The target was a putative restriction endonuclease domain-containing protein from Anaerolineae.

Target sequence: MTVEELAKLPPDQSRGELIRGEFSSMSPAGHSHGSIASNILLFVATFVRDHKLGKTYAAETGFILARDPDTVRAPDAAFVRTERLANQPATGFFEGAPDLAVEVISPSETVDEVESKVIDYLEAGTALVWLIYPRTQTVTIYRSLTDIEILTIEGTLDGGKLLPGFSVSLQEIFE

Starting minibinder sequence: MSEDEDIAEIERVLEQLLAAFVARLRRGREEGEDAADIFEEFENQFELRFRLFARALERRRRRRQ

Co-folded model of the target and the binder:
Amino acid sequence: MTVEELAKLPPDQSRGELIRGEFSSMSPAGHSHGSIASNILLFVATFVRDHKLGKTYAAETGFILARDPDTVRAPDAAFVRTERLANQPATGFFEGAPDLAVEVISPSETVDEVESKVIDYLEAGTALVWLIYPRTQTVTIYRSLTDIEILTIEGTLDGGKLLPGFSVSLQEIFE
Amino acid sequence: MSEDEDIAEIERVLEQLLAAFVARLRRGREEGEDAADIFEEFENQFELRFRLFARALERRRRRRQ
């Protein structure tokens, strides 16, 4: 299945992702997952707008990460720097990887599924991947497959070079 | 980046994950939480660490060839 084929499906058959040409449907998120994703997006979107750094994207926004076979991921939250917004189509999925991808990990996700996400974002050029683990109250930050940081509930999520000066406590994220 | 630098980063990250695990177990005990659920999620996080580190080292080996 291609991005173009997915775009032609009826709306009730097209909620999901493409993973190397295979459609993977998504169920509605649990309310705790949705609340945490909303918190992260609020903090990131406010900061990005205040500093005019680019655009943020809510859940279910599709990003075309690869072609032939096609991969479209829909992160729980995303950010793209201003200089990368040019030449996007007026409608449809974002063409390219986000600079920041945020994934809130549910208990039902397998290690294989999480591994696949991290690899897909990083190989497509995403600068930061944030994995948010509600059950363990931890955040894993990927800058690359080998440049990783793990935060606990007492820690602070820092935007690094991508979001200079961004800082939010994990307590605020998990509230 | 050298193989020694990769190993040092692996050590640092695994130490961070272990510290997070122990801290979460202690907090869960104080709050009366079931340790089994905490173990299960951290087991998955440790497994993910090993898989992604192994992939990163394999990619570096291929680039040297």

All structures and binding effects described here were computational predictions, not measurements.

## Variant 1: Arg24Gln and Arg51Lys

The binder's Arg24, in helix 1, hydrogen-bonded to the backbone of target Arg135 and lay against Thr136. Arg51, in helix 2, touched target Val111 and formed salt bridges with Asp112 and Glu115. The variant ranked lower than the starting design. Lys51 preserved the salt bridges, but Gln24 lost the backbone bond, and binder Arg27 lost its bond to target Gln137. These losses may have contributed, although neither replacement was tested alone.

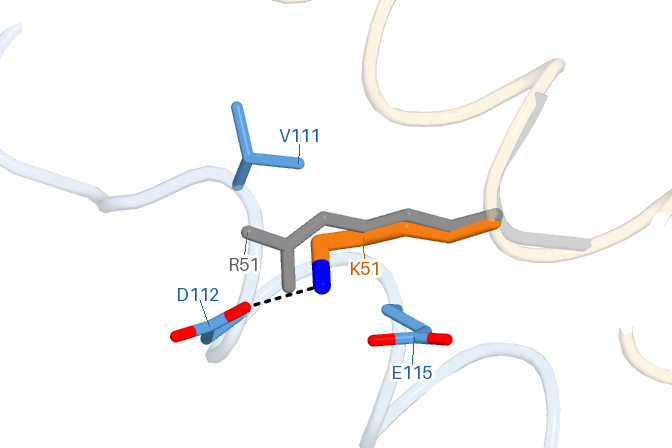
Arg51Lys beside target Val111, Asp112 and Glu115, with the old side chain gray, the new one orange and target residues blue. Throughout, dashed lines are the polar contacts of just the one model drawn; the text follows the consensus of the predictions, so the two can differ.

## Variant 2: Glu40Asp

Glu40, in the binder's second helix, only grazed target Arg135. Shortening it was predicted to be neutral. Asp40 made no steady contact, but there had probably been little to lose.

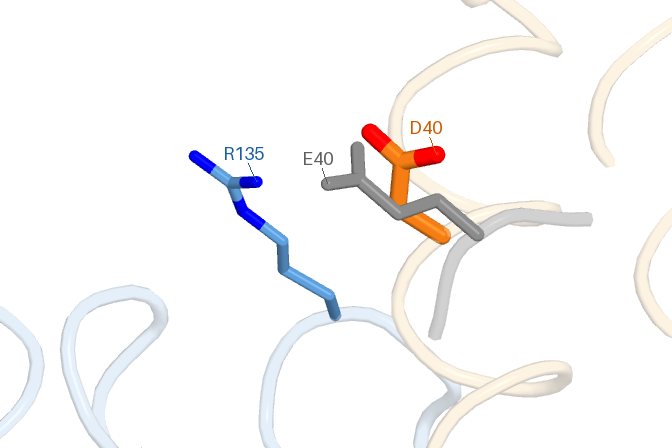
Glu40Asp near target Arg135.

## Variant 3: Asp6Leu

Near the start of binder helix 1, Asp6 had no lasting contact with the target. Its replacement was expected to enhance affinity, and the variant became the current lead. Leu6 rested against target Thr146, as did binder Met1. A nonpolar side chain probably covered the threonine's methyl group more readily than a short, charged one.

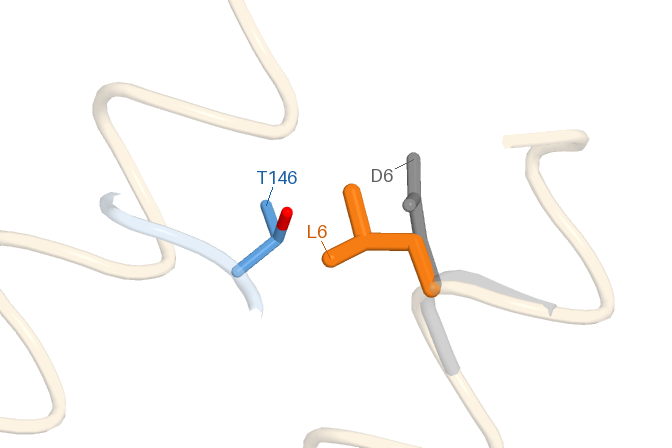
Asp6Leu near target Thr146.

## Variant 4: Glu41Asp

The binder's Glu41, in helix 2, lay against target Tyr133, Arg135 and Thr136. The variant ranked level with the current lead and was not retained. Asp41 gave up Tyr133 but formed a salt bridge with Arg135, changes that may have cancelled out.

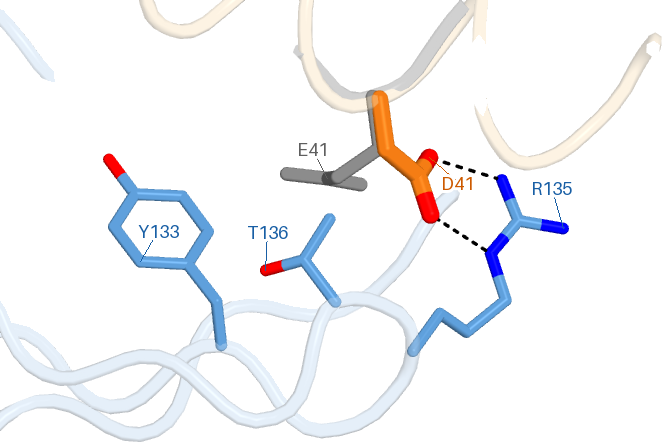
Glu41Asp with target Tyr133, Arg135 and Thr136.

## Variant 5: Glu9Pro and Gln16Asn

In binder helix 1, Glu9 brushed target Thr146, Asp147 and Ile148, while Gln16 touched Ile150 and hydrogen-bonded to its backbone. Together, the replacements were predicted to diminish binding. Pro9 only skimmed Thr146, and Asn16 had no steady partner. Proline lacks the amide hydrogen needed within a helix and may have disturbed this segment, though its effect was not isolated.

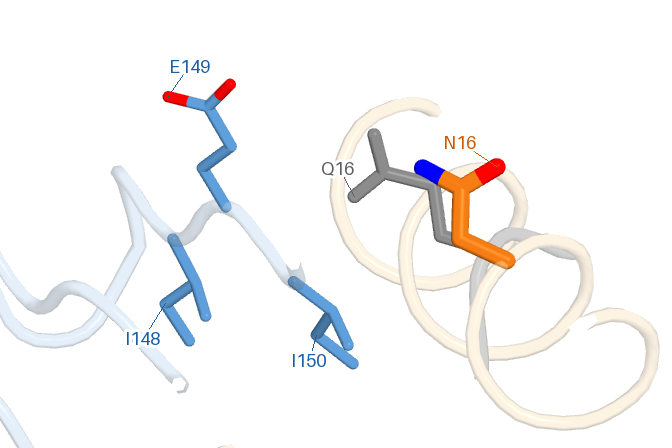
Gln16Asn beside target Ile148, Glu149 and Ile150.

## Variant 6: Glu9Arg, Leu17Tyr and Phe42Tyr

The binder's Glu9 lay loosely along target residues 146–148, Leu17 in helix 1 contacted Ile150, and Phe42 in helix 2 met Thr136 and Thr138. This variant was expected to be a far weaker binder. No reliable complex emerged, so new contacts could not be assigned. Burying tyrosine hydroxyls may have been costly, but any of the replacements could have been responsible.

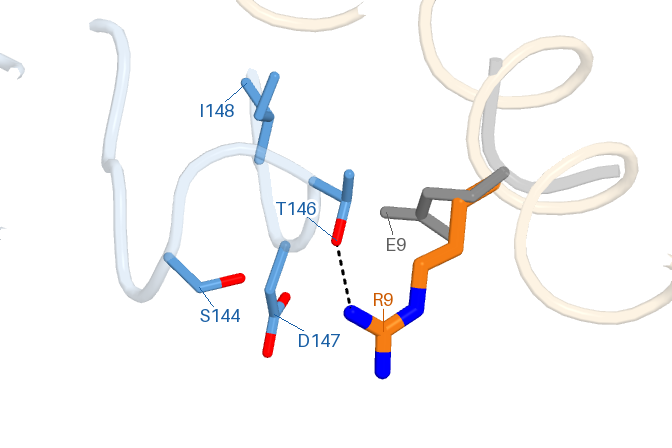
Glu9Arg near target Ser144, Thr146, Asp147 and Ile148.

## Variant 7: Arg24Thr, Glu33Trp and Asn44Asp

Binder Arg24 touched target Thr136 and bonded to the Arg135 backbone. Glu33, in the loop between the binder's helices, had no steady contact, and Asn44 in helix 2 lay against target Val111. The combination was predicted to boost binding and became the current lead.

Thr24 and Asp44 stayed against Thr136 and Val111, respectively, while Trp33 settled on target Thr136 and Gln137. Binder Glu41 gained hydrogen bonds to Thr136 as Gln45 lost its own. The broad indole ring and this rearrangement plausibly outweighed the loss of Arg24's backbone bond, but no single replacement could be credited.

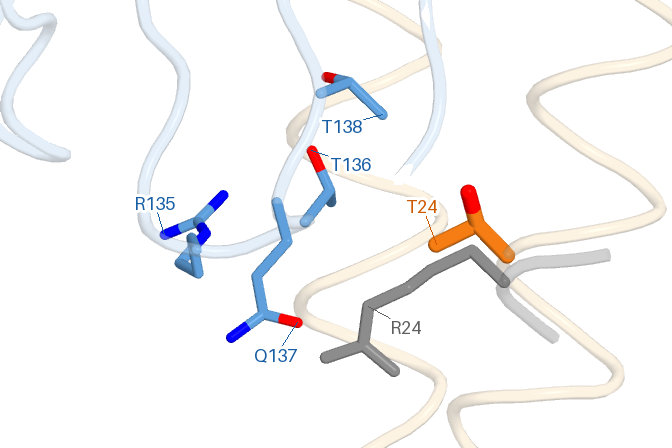
Arg24Thr beside target Arg135, Thr136, Gln137 and Thr138.

## Variant 8: Glu40Asp

In the current lead, binder Glu40 now formed a salt bridge with target Arg135. The replacement was again predicted to be neutral. Asp40 scarcely reached the arginine, suggesting that this bridge added little.

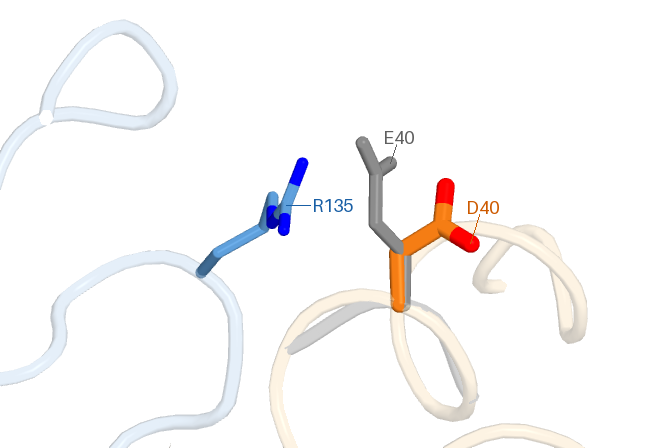
Glu40Asp near target Arg135.

## Variant 9: Thr24Ser

The binder's Thr24 sat against target Thr136. With serine there, the variant ranked about the same, and threonine stayed. Ser24 kept the contact and binder Ile38 also met Thr136, so the methyl group appeared dispensable.

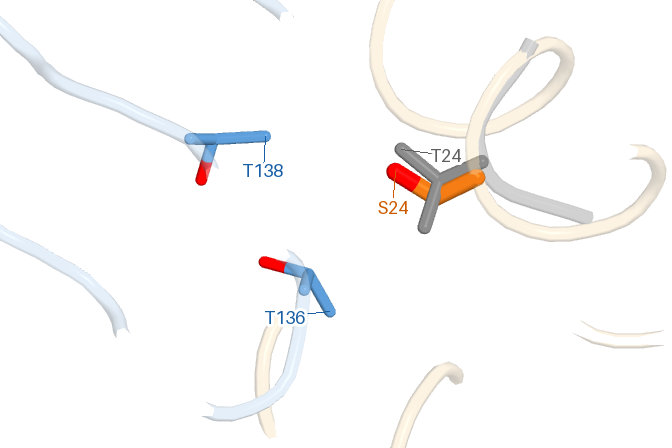
Thr24Ser with target Thr136 and Thr138.

## Variant 10: Arg51His and Arg55Ile

In binder helix 2, Arg51 touched target Val111 and paired with Asp112 and Glu115, while Arg55 lay across Ile119 and Leu145. The replacements were expected to leave affinity essentially unchanged and were not kept. His51 traded the salt bridges for a hydrogen bond to Glu115, and Ile55 made only glancing contacts. Exposed ion pairs often gain little over hydration, which might explain the tolerance.

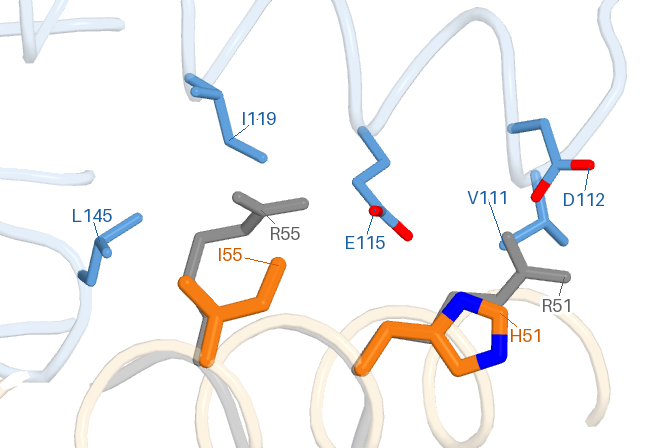
Arg51His and Arg55Ile with target Val111, Asp112, Glu115, Ile119 and Leu145.

## Variant 11: Leu48Phe

Leu48, in binder helix 2, rested on Glu115 of a target helix. The replacement was predicted to be strongly deleterious. Phe48 reached target Val114, Glu115, Val118 and Tyr142, but binder Phe53 lost target Ile148. The rigid ring may have been too bulky, shifting the helix despite its added contacts.

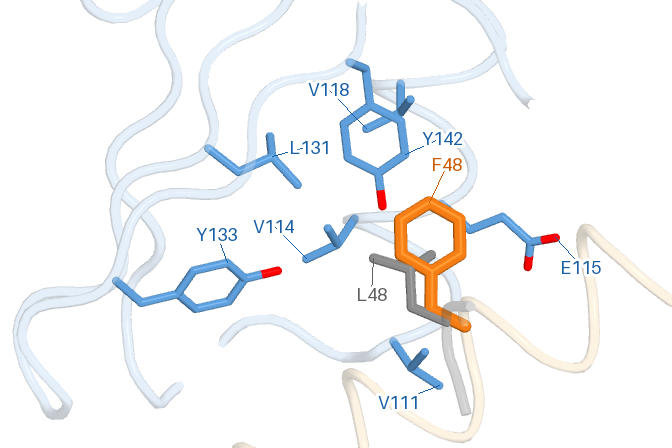
Leu48Phe among target Val111, Val114, Glu115, Val118, Leu131, Tyr133 and Tyr142.

## Variant 12: Asp44Tyr

The binder's Asp44 contacted target Val111. Tyrosine in its place was expected to reduce affinity. Tyr44 touched the same valine, so the contacts did not explain the decline.

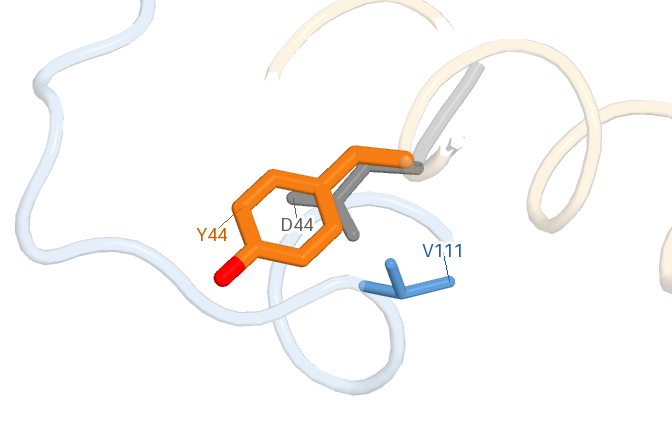
Asp44Tyr beside target Val111.

## Variant 13: Met1Glu, Leu48Lys and Ala56Pro

The binder's terminal Met1 grazed target Thr146, Leu48 lay on Glu115, and Ala56 in helix 2 brushed Leu145 and Thr146. The variant ranked far lower, and its binding position could not be modelled with confidence. A charge amid the nonpolar residues around position 48 and a proline within the helix were both plausible causes, but the effects could not be separated.

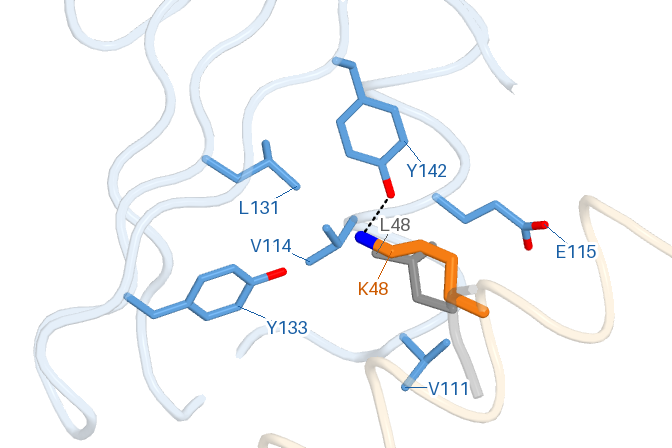
Leu48Lys among target Val111, Val114, Glu115, Leu131, Tyr133 and Tyr142.

## Variant 14: Leu17Phe

Binder Leu17 lay against Ile150 on a target strand. The replacement was predicted to be beneficial and was carried forward. Phe17 itself hardly touched Ile150, but binder Ala20 and Phe42 now contacted it, and Gln45 hydrogen-bonded to target Thr140, while some hydrogen bonds elsewhere were lost. The benefit was probably indirect, with the ring adjusting how the helices sat on the target.

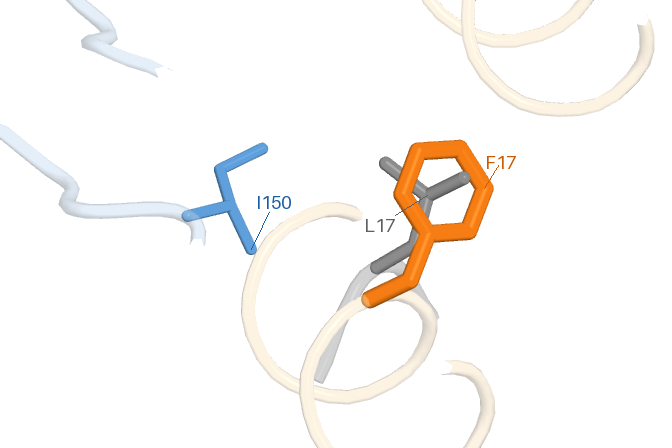
Leu17Phe near target Ile150.

## Variant 15: Val13Thr

Val13, in binder helix 1, contacted target Ile148. The variant ranked alongside the current lead without displacing it. The similarly shaped Thr13 kept that contact and hydrogen-bonded to the backbone of target Thr146. Lost packing by binder Phe42 and Phe53 may have offset the gain.

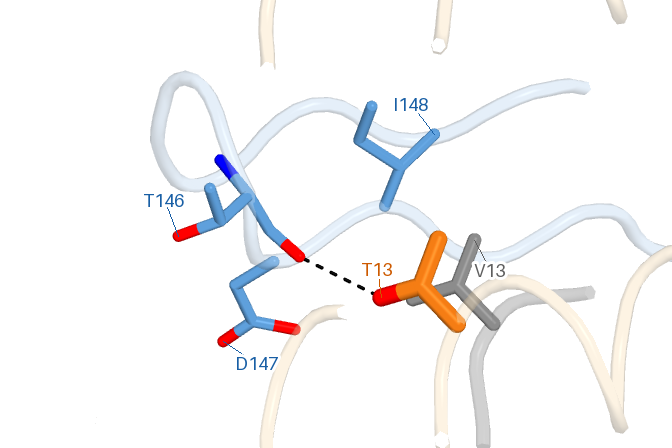
Val13Thr with target Thr146, Asp147 and Ile148.

## Variant 16: Gln16Leu

The binder's Gln16 touched target Glu149 and Ile150 and hydrogen-bonded to the Ile150 backbone. The leucine variant was expected to be a weaker binder. Leu16 only skimmed target Ile148 and Ile150. Lacking an amide, it could not satisfy the strand's exposed backbone, the likely reason for the decline.

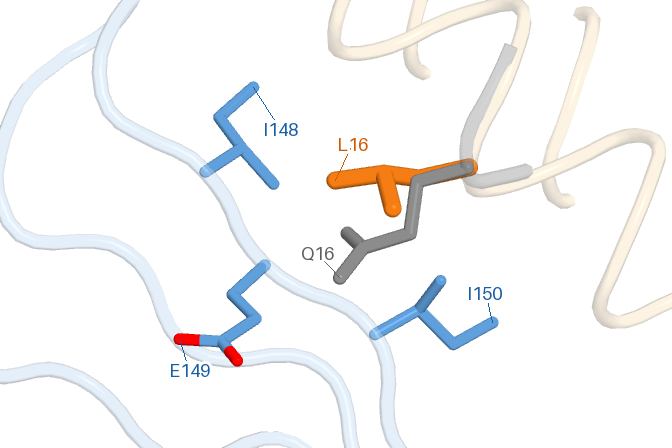
Gln16Leu beside target Ile148, Glu149 and Ile150.

## Variant 17: Gln16Asn and Ala23Glu

Binder Gln16 still bonded to the target's Ile150 backbone, whereas Ala23, further along helix 1, had no steady contact. The variant ranked higher and became the current lead. Asn16 retained the backbone bond and the Glu149 contact, and the longer Glu23 reached target Thr152. Extending the interface may have helped, though the replacements were not separated. Asn16 had lost its bond in variant 5, so its reach apparently depended on the surrounding sequence.

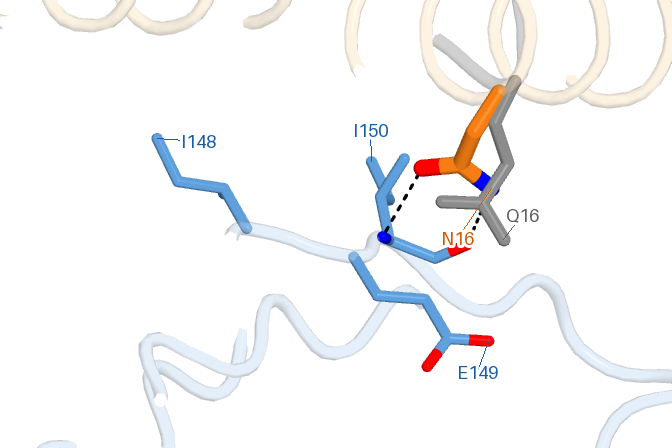
Gln16Asn beside target Ile148, Glu149 and Ile150.

## Variant 18: Val13Thr, Arg27Gln and Ile38Val

In binder helix 1, Val13 touched target Ile148, and Arg27 bonded to Gln137 and lay against Ile153. Ile38, in helix 2, grazed target Thr136. The set was predicted to be neutral and was not adopted. Thr13 added hydrogen bonds to the backbone of target Thr146 and Ile148, while Gln27 and Val38 reproduced the old contacts. The new bonds perhaps merely repaid the cost of removing water from the hydroxyl.

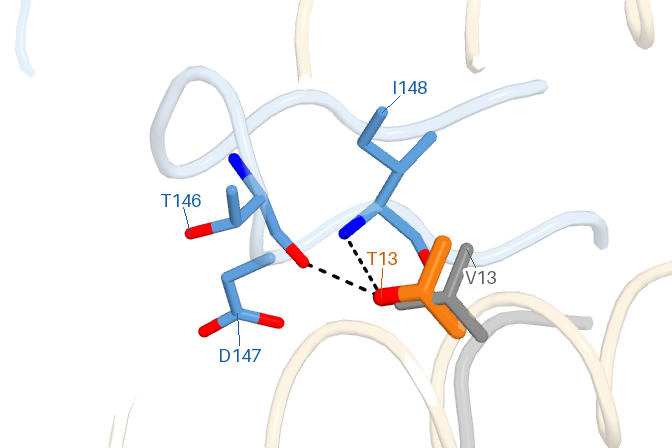
Val13Thr with target Thr146, Asp147 and Ile148.

## The final design

Variant 17 was the best overall and was expected to be a far stronger binder than the starting design, with a confidently modelled interface. It carried Asp6Leu, Gln16Asn, Leu17Phe, Ala23Glu, Arg24Thr, Glu33Trp and Asn44Asp.

Final sequence: MSEDELIAEIERVLENFLAAFVETLRRGREEGWDAADIFEEFEDQFELRFRLFARALERRRRRRQ

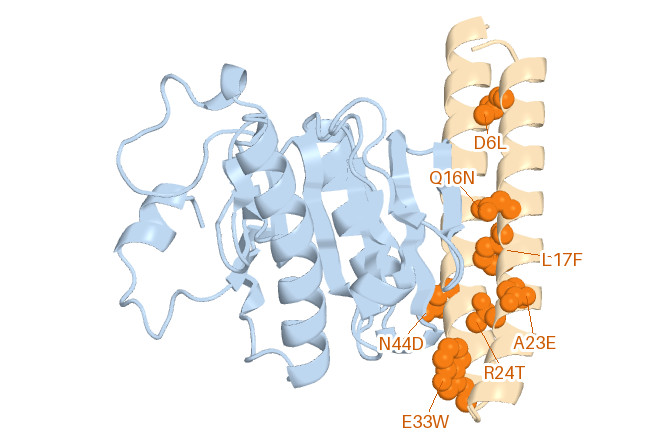
The final complex, with the target pale blue, the binder pale orange and side chains differing from the start as orange spheres.

Along target residues 146–152, the predictions favored leucine at binder position 6, valine or threonine at 13, an amide at 16 to bond with the Ile150 backbone, and phenylalanine at 17. Glu23 reached target Thr152 as part of a favored pair. Around target Arg135, Thr136 and Gln137, they favored a combination of a small residue at binder position 24 and tryptophan at 33, with a hydrogen-bonding side chain at 27 and acids of either length at 40 and 41. Against the target helix spanning Val111 to Glu123, binder Leu48 and Leu52 supplied nonpolar packing, while the arginines at 51 and 55 appeared replaceable.

The predictions disfavored aromatic bulk at binder positions 44 and 48 and leucine at 16. Helical prolines, lysine at 48, arginine at 9 and tyrosines at 17 and 42 also warranted caution, although each was tested only in combination.